User: Which residue stands out at the site this nanobody is meant to cover?

Expert: A methionine on a target helix, whose flexible, nonpolar side chain meets all three of the binder's CDR loops in the starting model. The target is a STAS-like domain-containing protein from Gammaproteobacteria.

User: Here is the target: MNTIKVFELSGKNAVSIQGGRKLHEKIKDDLLAGRSVELDFEGVKIFASPFFNSSIGVFIKDIPIQTLMQRLEVKNLEQNGKELLNHVIDNAIRYYKSEGSIKNAFDEDPSEH

And the starting nanobody: QVQLVESGGGLVQPGGSLRLSCAASGFYLGIYDMYWVRQAPGKGPEWLSHMEPFTGNTKYTDSVKGRFTISRDNAKNTLYLQMNSLKPDDTAVYYCVAILTMITGLEYWGQGTQVTVSS

Folding the sequences together gives this model.
Amino acid sequence: MNTIKVFELSGKNAVSIQGGRKLHEKIKDDLLAGRSVELDFEGVKIFASPFFNSSIGVFIKDIPIQTLMQRLEVKNLEQNGKELLNHVIDNAIRYYKSEGSIKNAFDEDPSEH
Amino acid sequence: QVQLVESGGGLVQPGGSLRLSCAASGFYLGIYDMYWVRQAPGKGPEWLSHMEPFTGNTKYTDSVKGRFTISRDNAKNTLYLQMNSLKPDDTAVYYCVAILTMITGLEYWGQGTQVTVSS
């Protein structure tokens, strides 16, 4: 498992597209290769959607959500950051719902076949 | 806005049945670990049942195994607890709980619904 200290990349403010892109580039090769990544947000205090969209949300286009959740873990995120990231993930899933990864990850037919 | 809303509680005689519902909004419950938890007066929370994300695999504590059934309707974004053969010891407030393990410490609780089993 590779642990990334996000504070070392963004400082206190995880808010910008550029900061999110740096984090994305740091972890994408590991996630695409099937390795696990842990993001440690200790010390990060301010959050905005552009950071989470450009760092994590974009993976939902290309990685099945079940697989992403198996490989990526986020810890030490303050409560409003947790809620914002959850919102970003939910929006990304809804946006890419027509993509094969979302359909394959969920039971779209309740009829048990 | 994330919300879990339980319903279906009430007063029932021993041996009776109830079906609890938990309607989720603001997130897709199929990617969460979903739980039913109850708290009787003067006691700590008891985690009764678990449904895994995606697979829907279930687990139960011994006190309810065989009597309670957790289920999920992903199209309605709703979790259920079917409670059969109810006993006075089942009297409690019942909560629906959602945990997203990818984000450590993210959990949502509903407001609870009262179940009272009494003659």

How do they fit together?

Expert: Every structure and effect here is a model's prediction, with no experiment behind it. Numbering is sequential along each chain, not an antibody scheme.

That methionine, target M69, touches the binder's I31 in CDR1, F54 in CDR2, and L100 and M102 in CDR3. Binder M102 and T104 make backbone hydrogen bonds with target V74, on a strand, while binder I103 and L106 rest on the helix carrying target K82 and N86. Each mutant is compared with the reference, the best design so far.

User: What happens with Y28F in CDR1, plus T101I and T104R in CDR3?

Expert: Predicted binding is greatly reduced. Binder T104 hydrogen-bonds to target E73 and V74 in the reference, while Y28 and T101 only graze the target. The mutant has no reliable pose, so its contacts cannot show which edit is responsible. The starting design remains the reference.

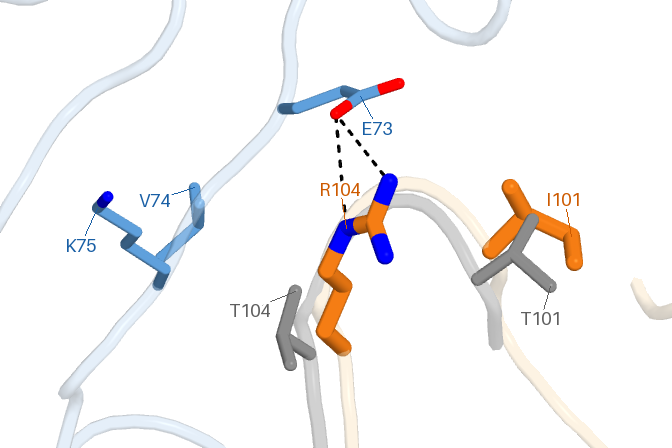
T104R and T101I near target E73, V74 and K75, with old side chains gray, new ones orange and target residues blue. In every panel, a dashed line is a polar contact in that particular model; the text goes by what most predictions agree on, which may be fewer bonds.

User: And I31F with G105I?

Expert: The predicted effect is strongly negative. Binder I31 lies against target M69, and G105 brushes target K82. Both edits add bulk, and isoleucine restricts a backbone that glycine leaves flexible. Crowding is plausible, but the model cannot place the mutant dependably.

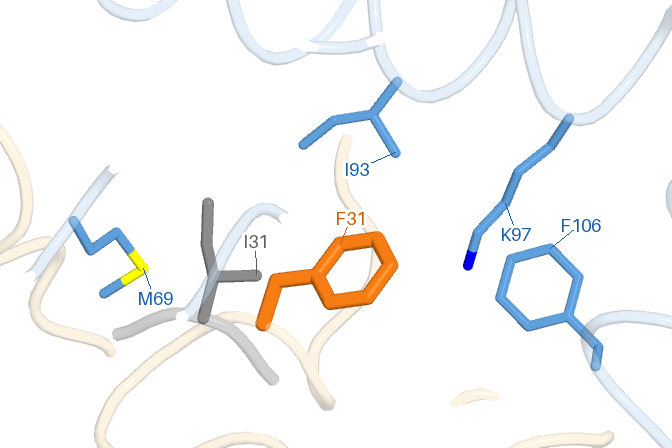
I31F with target M69, I93, K97 and F106.

User: How about Y32L and L106I?

Expert: This mutant is far less likely to bind, by the model, and its placement is uncertain. Leucine cannot make binder Y32's hydrogen bond to target N86. Isoleucine branches closer to the backbone than L106, possibly spoiling the fit against target K82 and N86.

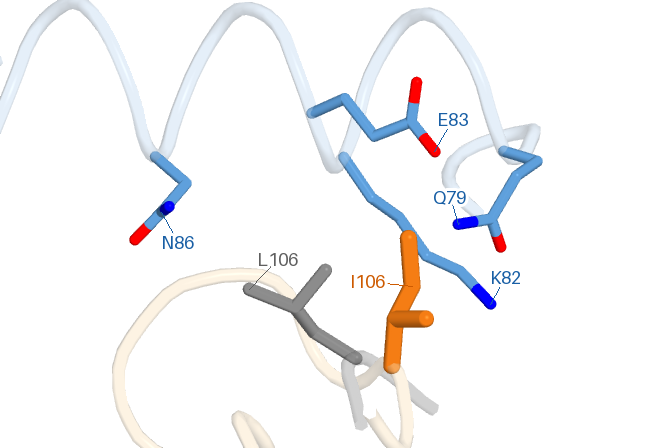
L106I overlaid on the reference pose, with target Q79, K82, E83 and N86.

User: What do F54L and Y108M do?

Expert: Predicted affinity decreases sharply. The ring of binder F54 covers target I65, Q66 and M69, and Y108, in CDR3, hydrogen-bonds to target N86. Leucine offers less surface and methionine has no hydroxyl, so either could matter. No trustworthy pose emerges.

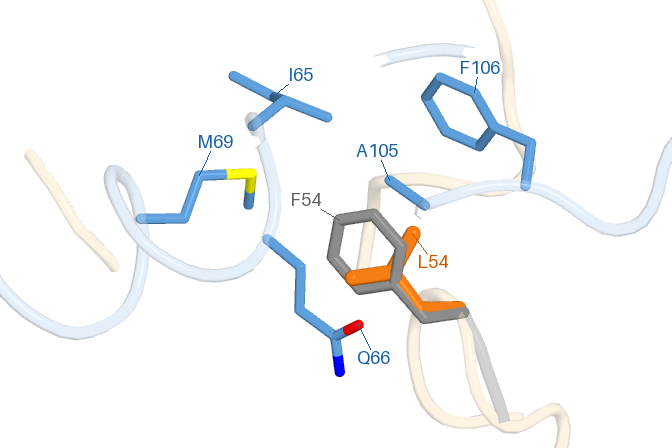
F54L overlaid on the reference pose, with target I65, Q66, M69, A105 and F106.

User: What if T104R comes with I99V, also in CDR3?

Expert: The pair is predicted to destabilize the complex severely, leaving no well-defined pose. Binder I99 has no lasting target contact, though trimming it might alter the loop's support. Arginine removes the threonine hydroxyl beside target E73 and V74. The two effects cannot be separated.

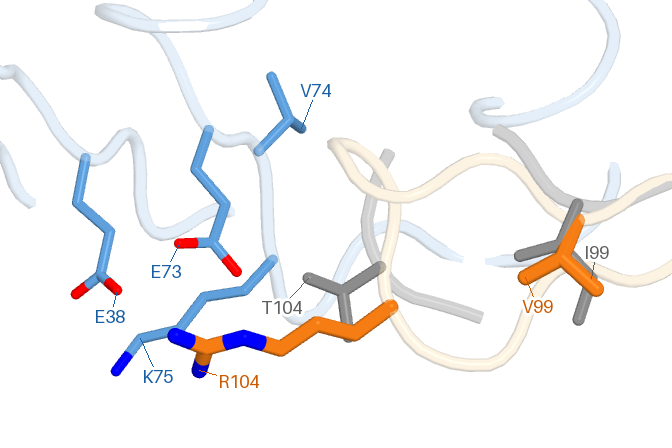
T104R and I99V overlaid on the reference pose, with target E38, E73, V74 and K75.

User: And G30S, F54Y and L100A, one in each loop?

Expert: The model rates this mutant much less likely to bind. Binder G30 makes no regular contact, but F54 and L100 both touch target M69. Tyrosine adds a polar group near that largely nonpolar patch, and alanine withdraws surface. Without a credible pose, these are only possible causes.

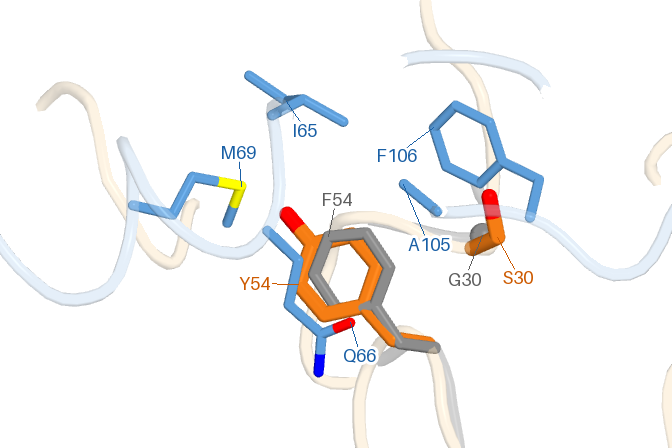
F54Y and G30S overlaid on the reference pose, with target I65, Q66, M69, A105 and F106.

User: What about G30E, E52A in CDR2, and T104R?

Expert: Predicted binding is improved, and this mutant becomes the reference. Binder R104 forms salt bridges with target E38 and E73 and keeps the backbone bond to V74, though it lies against the similarly charged K75. Binder E30 gains contact with target F106, despite the negative D107 nearby. Position 52 has no stable contact before or after.

Arginine's reach and charge suit the two glutamates. Yet both earlier mutants containing it fare badly, so its value seems to depend on the accompanying edits.

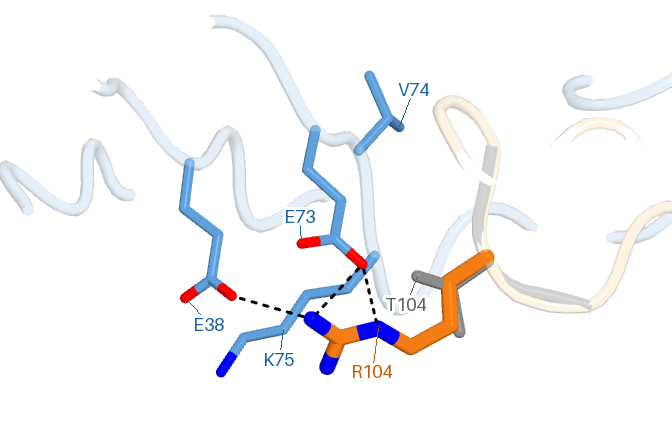
T104R with target E38, E73, V74 and K75.

User: From there, what do E30G and I99V do?

Expert: Predicted affinity decreases, so the reference stands. Binder position 30 loses its contact with target F106, position 99 still has none, and the pose shifts. Glutamate may help seat CDR1, but I99V appears in an earlier unfavorable mutant too and could contribute.

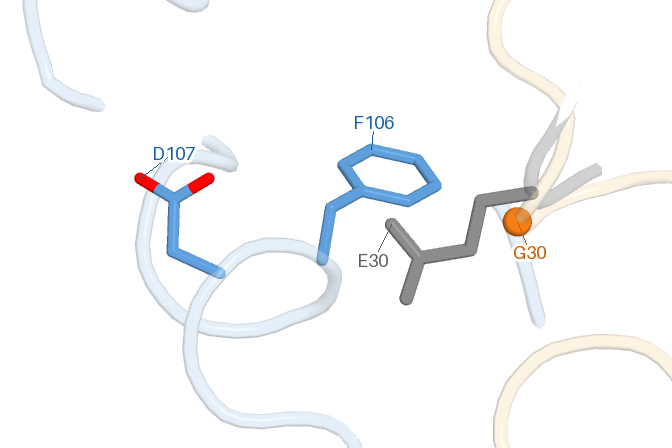
E30G with target F106 and D107.

User: How do Y28Q, F54I and L106Y fare?

Expert: Their predicted effect is heavily negative. In this reference, binder Y28 lies against target I93, R94 and F106. The edits remove that ring and the one over target M69, while enlarging the side chain beside target K82 and N86. The model settles on no pose that would distinguish these changes.

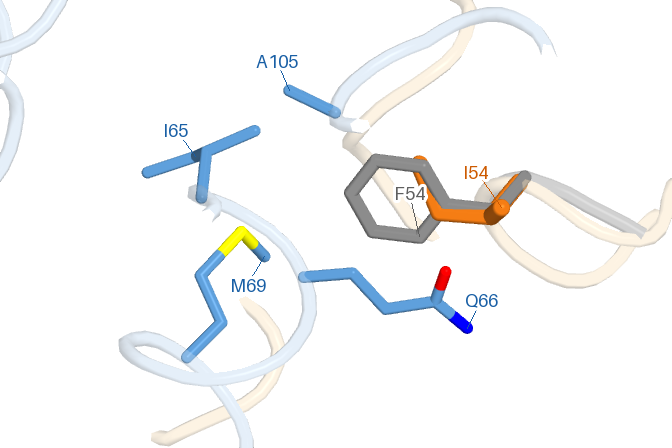
F54I overlaid on the reference pose, with target I65, Q66, M69 and A105.

User: And F54T with M102V?

Expert: Predicted binding is much reduced, with no convincing placement. Binder M102 reaches target M69 and I89 while its backbone pairs with V74. Valine is shorter, and threonine is smaller and more polar than F54, so the mutant probably covers target M69 poorly from both sides.

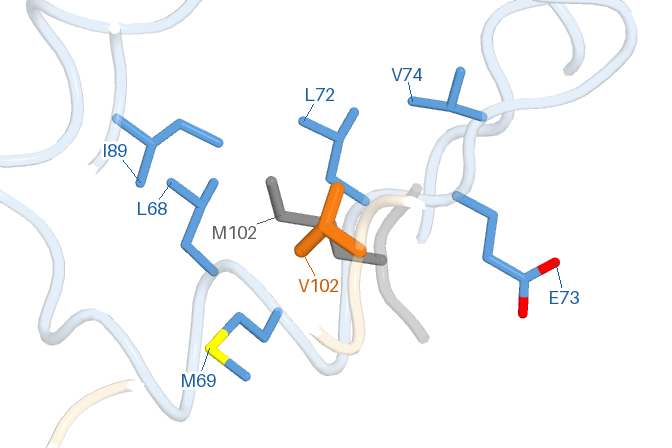
M102V with target L68, M69, L72, E73, V74 and I89.

User: What comes of E30L and G105L?

Expert: They are predicted to destabilize the complex substantially. Leucine might seem suited to target F106, which binder E30 touches, but the other edit adds bulk where G105 skims target K82. The pose is too uncertain to judge either separately.

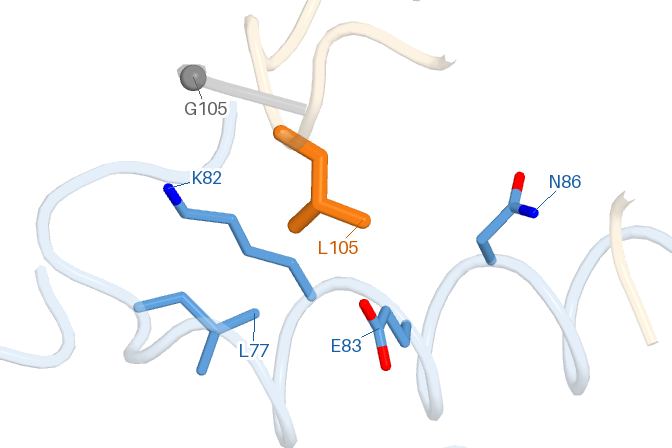
G105L overlaid on the reference pose, with target L77, K82, E83 and N86.

User: And Y32L together with G105I?

Expert: Predicted affinity decreases steeply, and no dependable pose remains. Binder position 32 gives up its ring and its hydrogen bond to target N86, while position 105 gains a branched side chain near target K82. Each edit also appears in an earlier unfavorable mutant, but never alone.

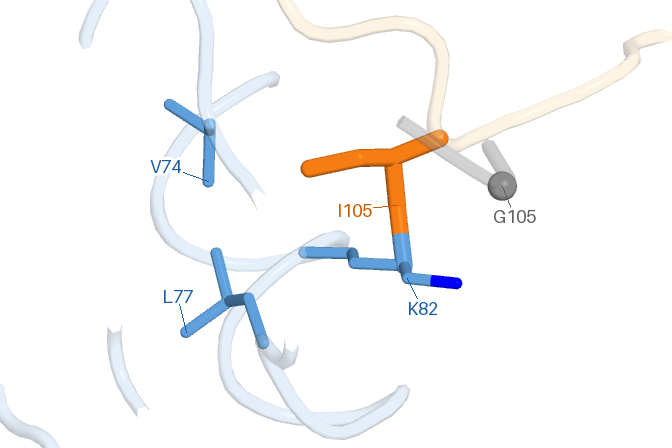
G105I with target V74, L77 and K82.

User: What about Y28K, I103E and R104Y?

Expert: By the model, binding becomes far less likely. Binder K28 would bring positive charge toward target R94, and E103 would put a carboxylate where isoleucine meets target K82, L85 and N86. Tyrosine cannot keep R104's salt bridges. All three are plausible costs, though the mutant's position is unresolved.

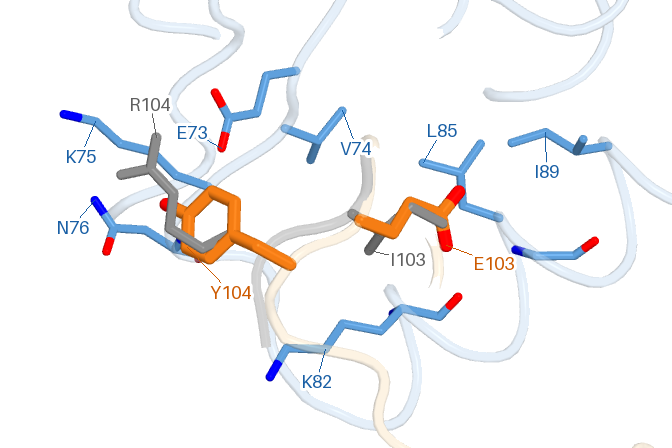
R104Y and I103E overlaid on the reference pose, with target E73, V74, K75, N76, K82, L85, N86 and I89.

User: How does Y28F do with L100S?

Expert: The predicted effect is positive, and both edits enter the reference. Binder F28 stays against target I93 and R94 but no longer touches target F106. Binder S100 gives up leucine's contact with target M69, while M102 gains one with target L72. A smaller residue at 100 may let CDR3 settle differently, although the contacts do not fully explain the gain.

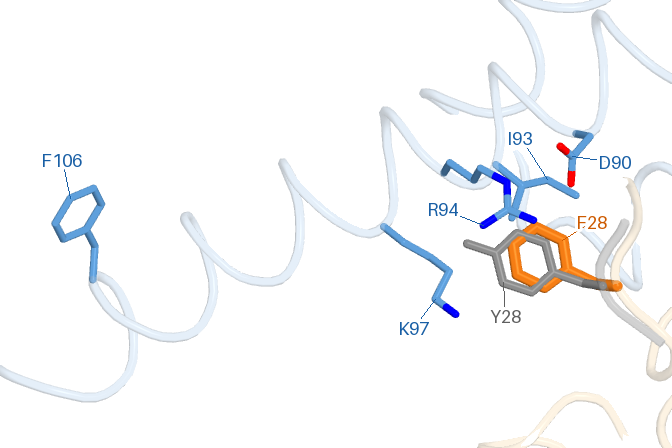
Y28F with target D90, I93, R94, K97 and F106.

User: And Y32F with T101I?

Expert: Predicted affinity increases, making this the new reference. Binder T101 only grazes target M69 and E73, whereas I101 rests against M69, a good nonpolar match. Binder F32 loses the hydrogen bond to target N86 and merely brushes it, so that bond is dispensable here. The added packing may explain the gain, but neither edit is isolated.

Y28F, T101I and T104R, so unfavorable in the first mutant, are now all present, which suggests that their surroundings matter.

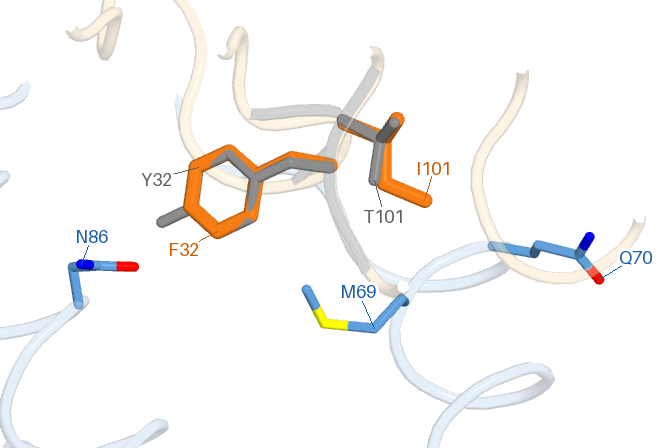
T101I and Y32F with target M69, Q70 and N86.

User: What do G26R and F27Y in CDR1 do alongside G105S?

Expert: Predicted binding is markedly reduced, and the model finds no secure pose. Binder G26 and F27 lightly touch target N86 and D90, with F27 also near R94, and G105 now makes a backbone hydrogen bond to target K82. Replacing either glycine could disturb a loop's shape, and arginine might be repelled by target R94.

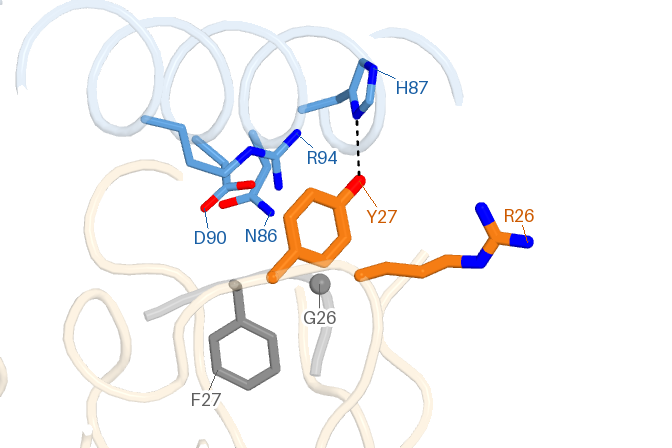
F27Y and G26R with target N86, H87, D90 and R94.

User: And F32T with F54Y?

Expert: This pair is predicted to destabilize the complex greatly, leaving its arrangement unclear. Binder F32 has little contact with target N86, but its ring may support the surrounding loops. Tyrosine at 54 again adds a hydroxyl near target I65, Q66 and M69. Either could be responsible.

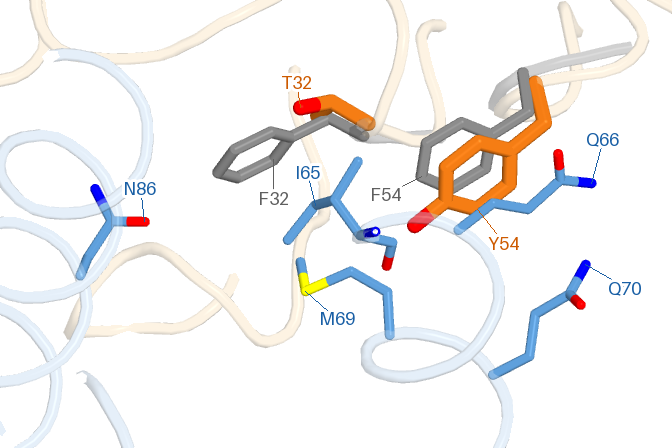
F54Y and F32T overlaid on the reference pose, with target I65, Q66, M69, Q70 and N86.

User: Which design comes out best overall?

Expert: The one carrying Y28F, G30E, Y32F, E52A, L100S, T101I and T104R. Its predicted binding is greatly improved over the start, and the model is confident in its interface.

Its sequence is: QVQLVESGGGLVQPGGSLRLSCAASGFFLEIFDMYWVRQAPGKGPEWLSHMAPFTGNTKYTDSVKGRFTISRDNAKNTLYLQMNSLKPDDTAVYYCVAISIMIRGLEYWGQGTQVTVSS

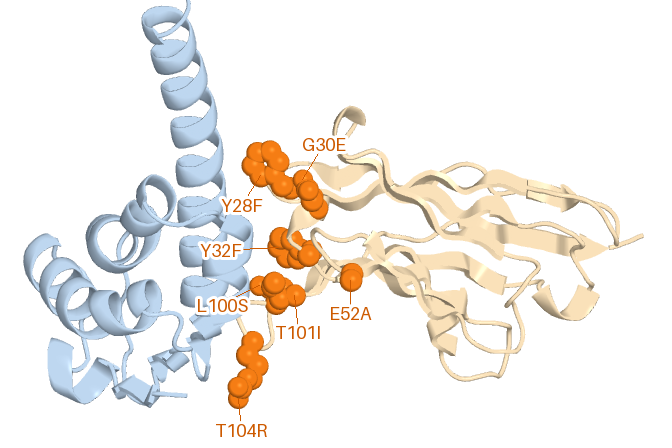
The final complex, with the target pale blue, the binder pale orange and side chains that differ from the start as orange spheres.

User: So what does this target want from a binder?

Expert: The predictions favor nonpolar cover around target M69, supplied by binder I31, F54, I101 and M102, with M102 also reaching target L72 and I89. They favor backbone pairing of binder positions 102 and 104 with target V74 and, in this setting, an arginine at 104 for target E38 and E73.

Along the neighboring helix, binder I103 and L106 supply aliphatic surface against target K82 and N86, and the G105 backbone and Y108 provide hydrogen bonds. An aromatic ring at binder position 28 suits target I93 and R94.

The predictions argue against replacing binder F54 or G105, shortening M102, putting charge at 103, or losing the rings at 28 and 32. Every mutant with such an edit fares far worse in the model, but each carries other edits too, so these are patterns rather than isolated effects.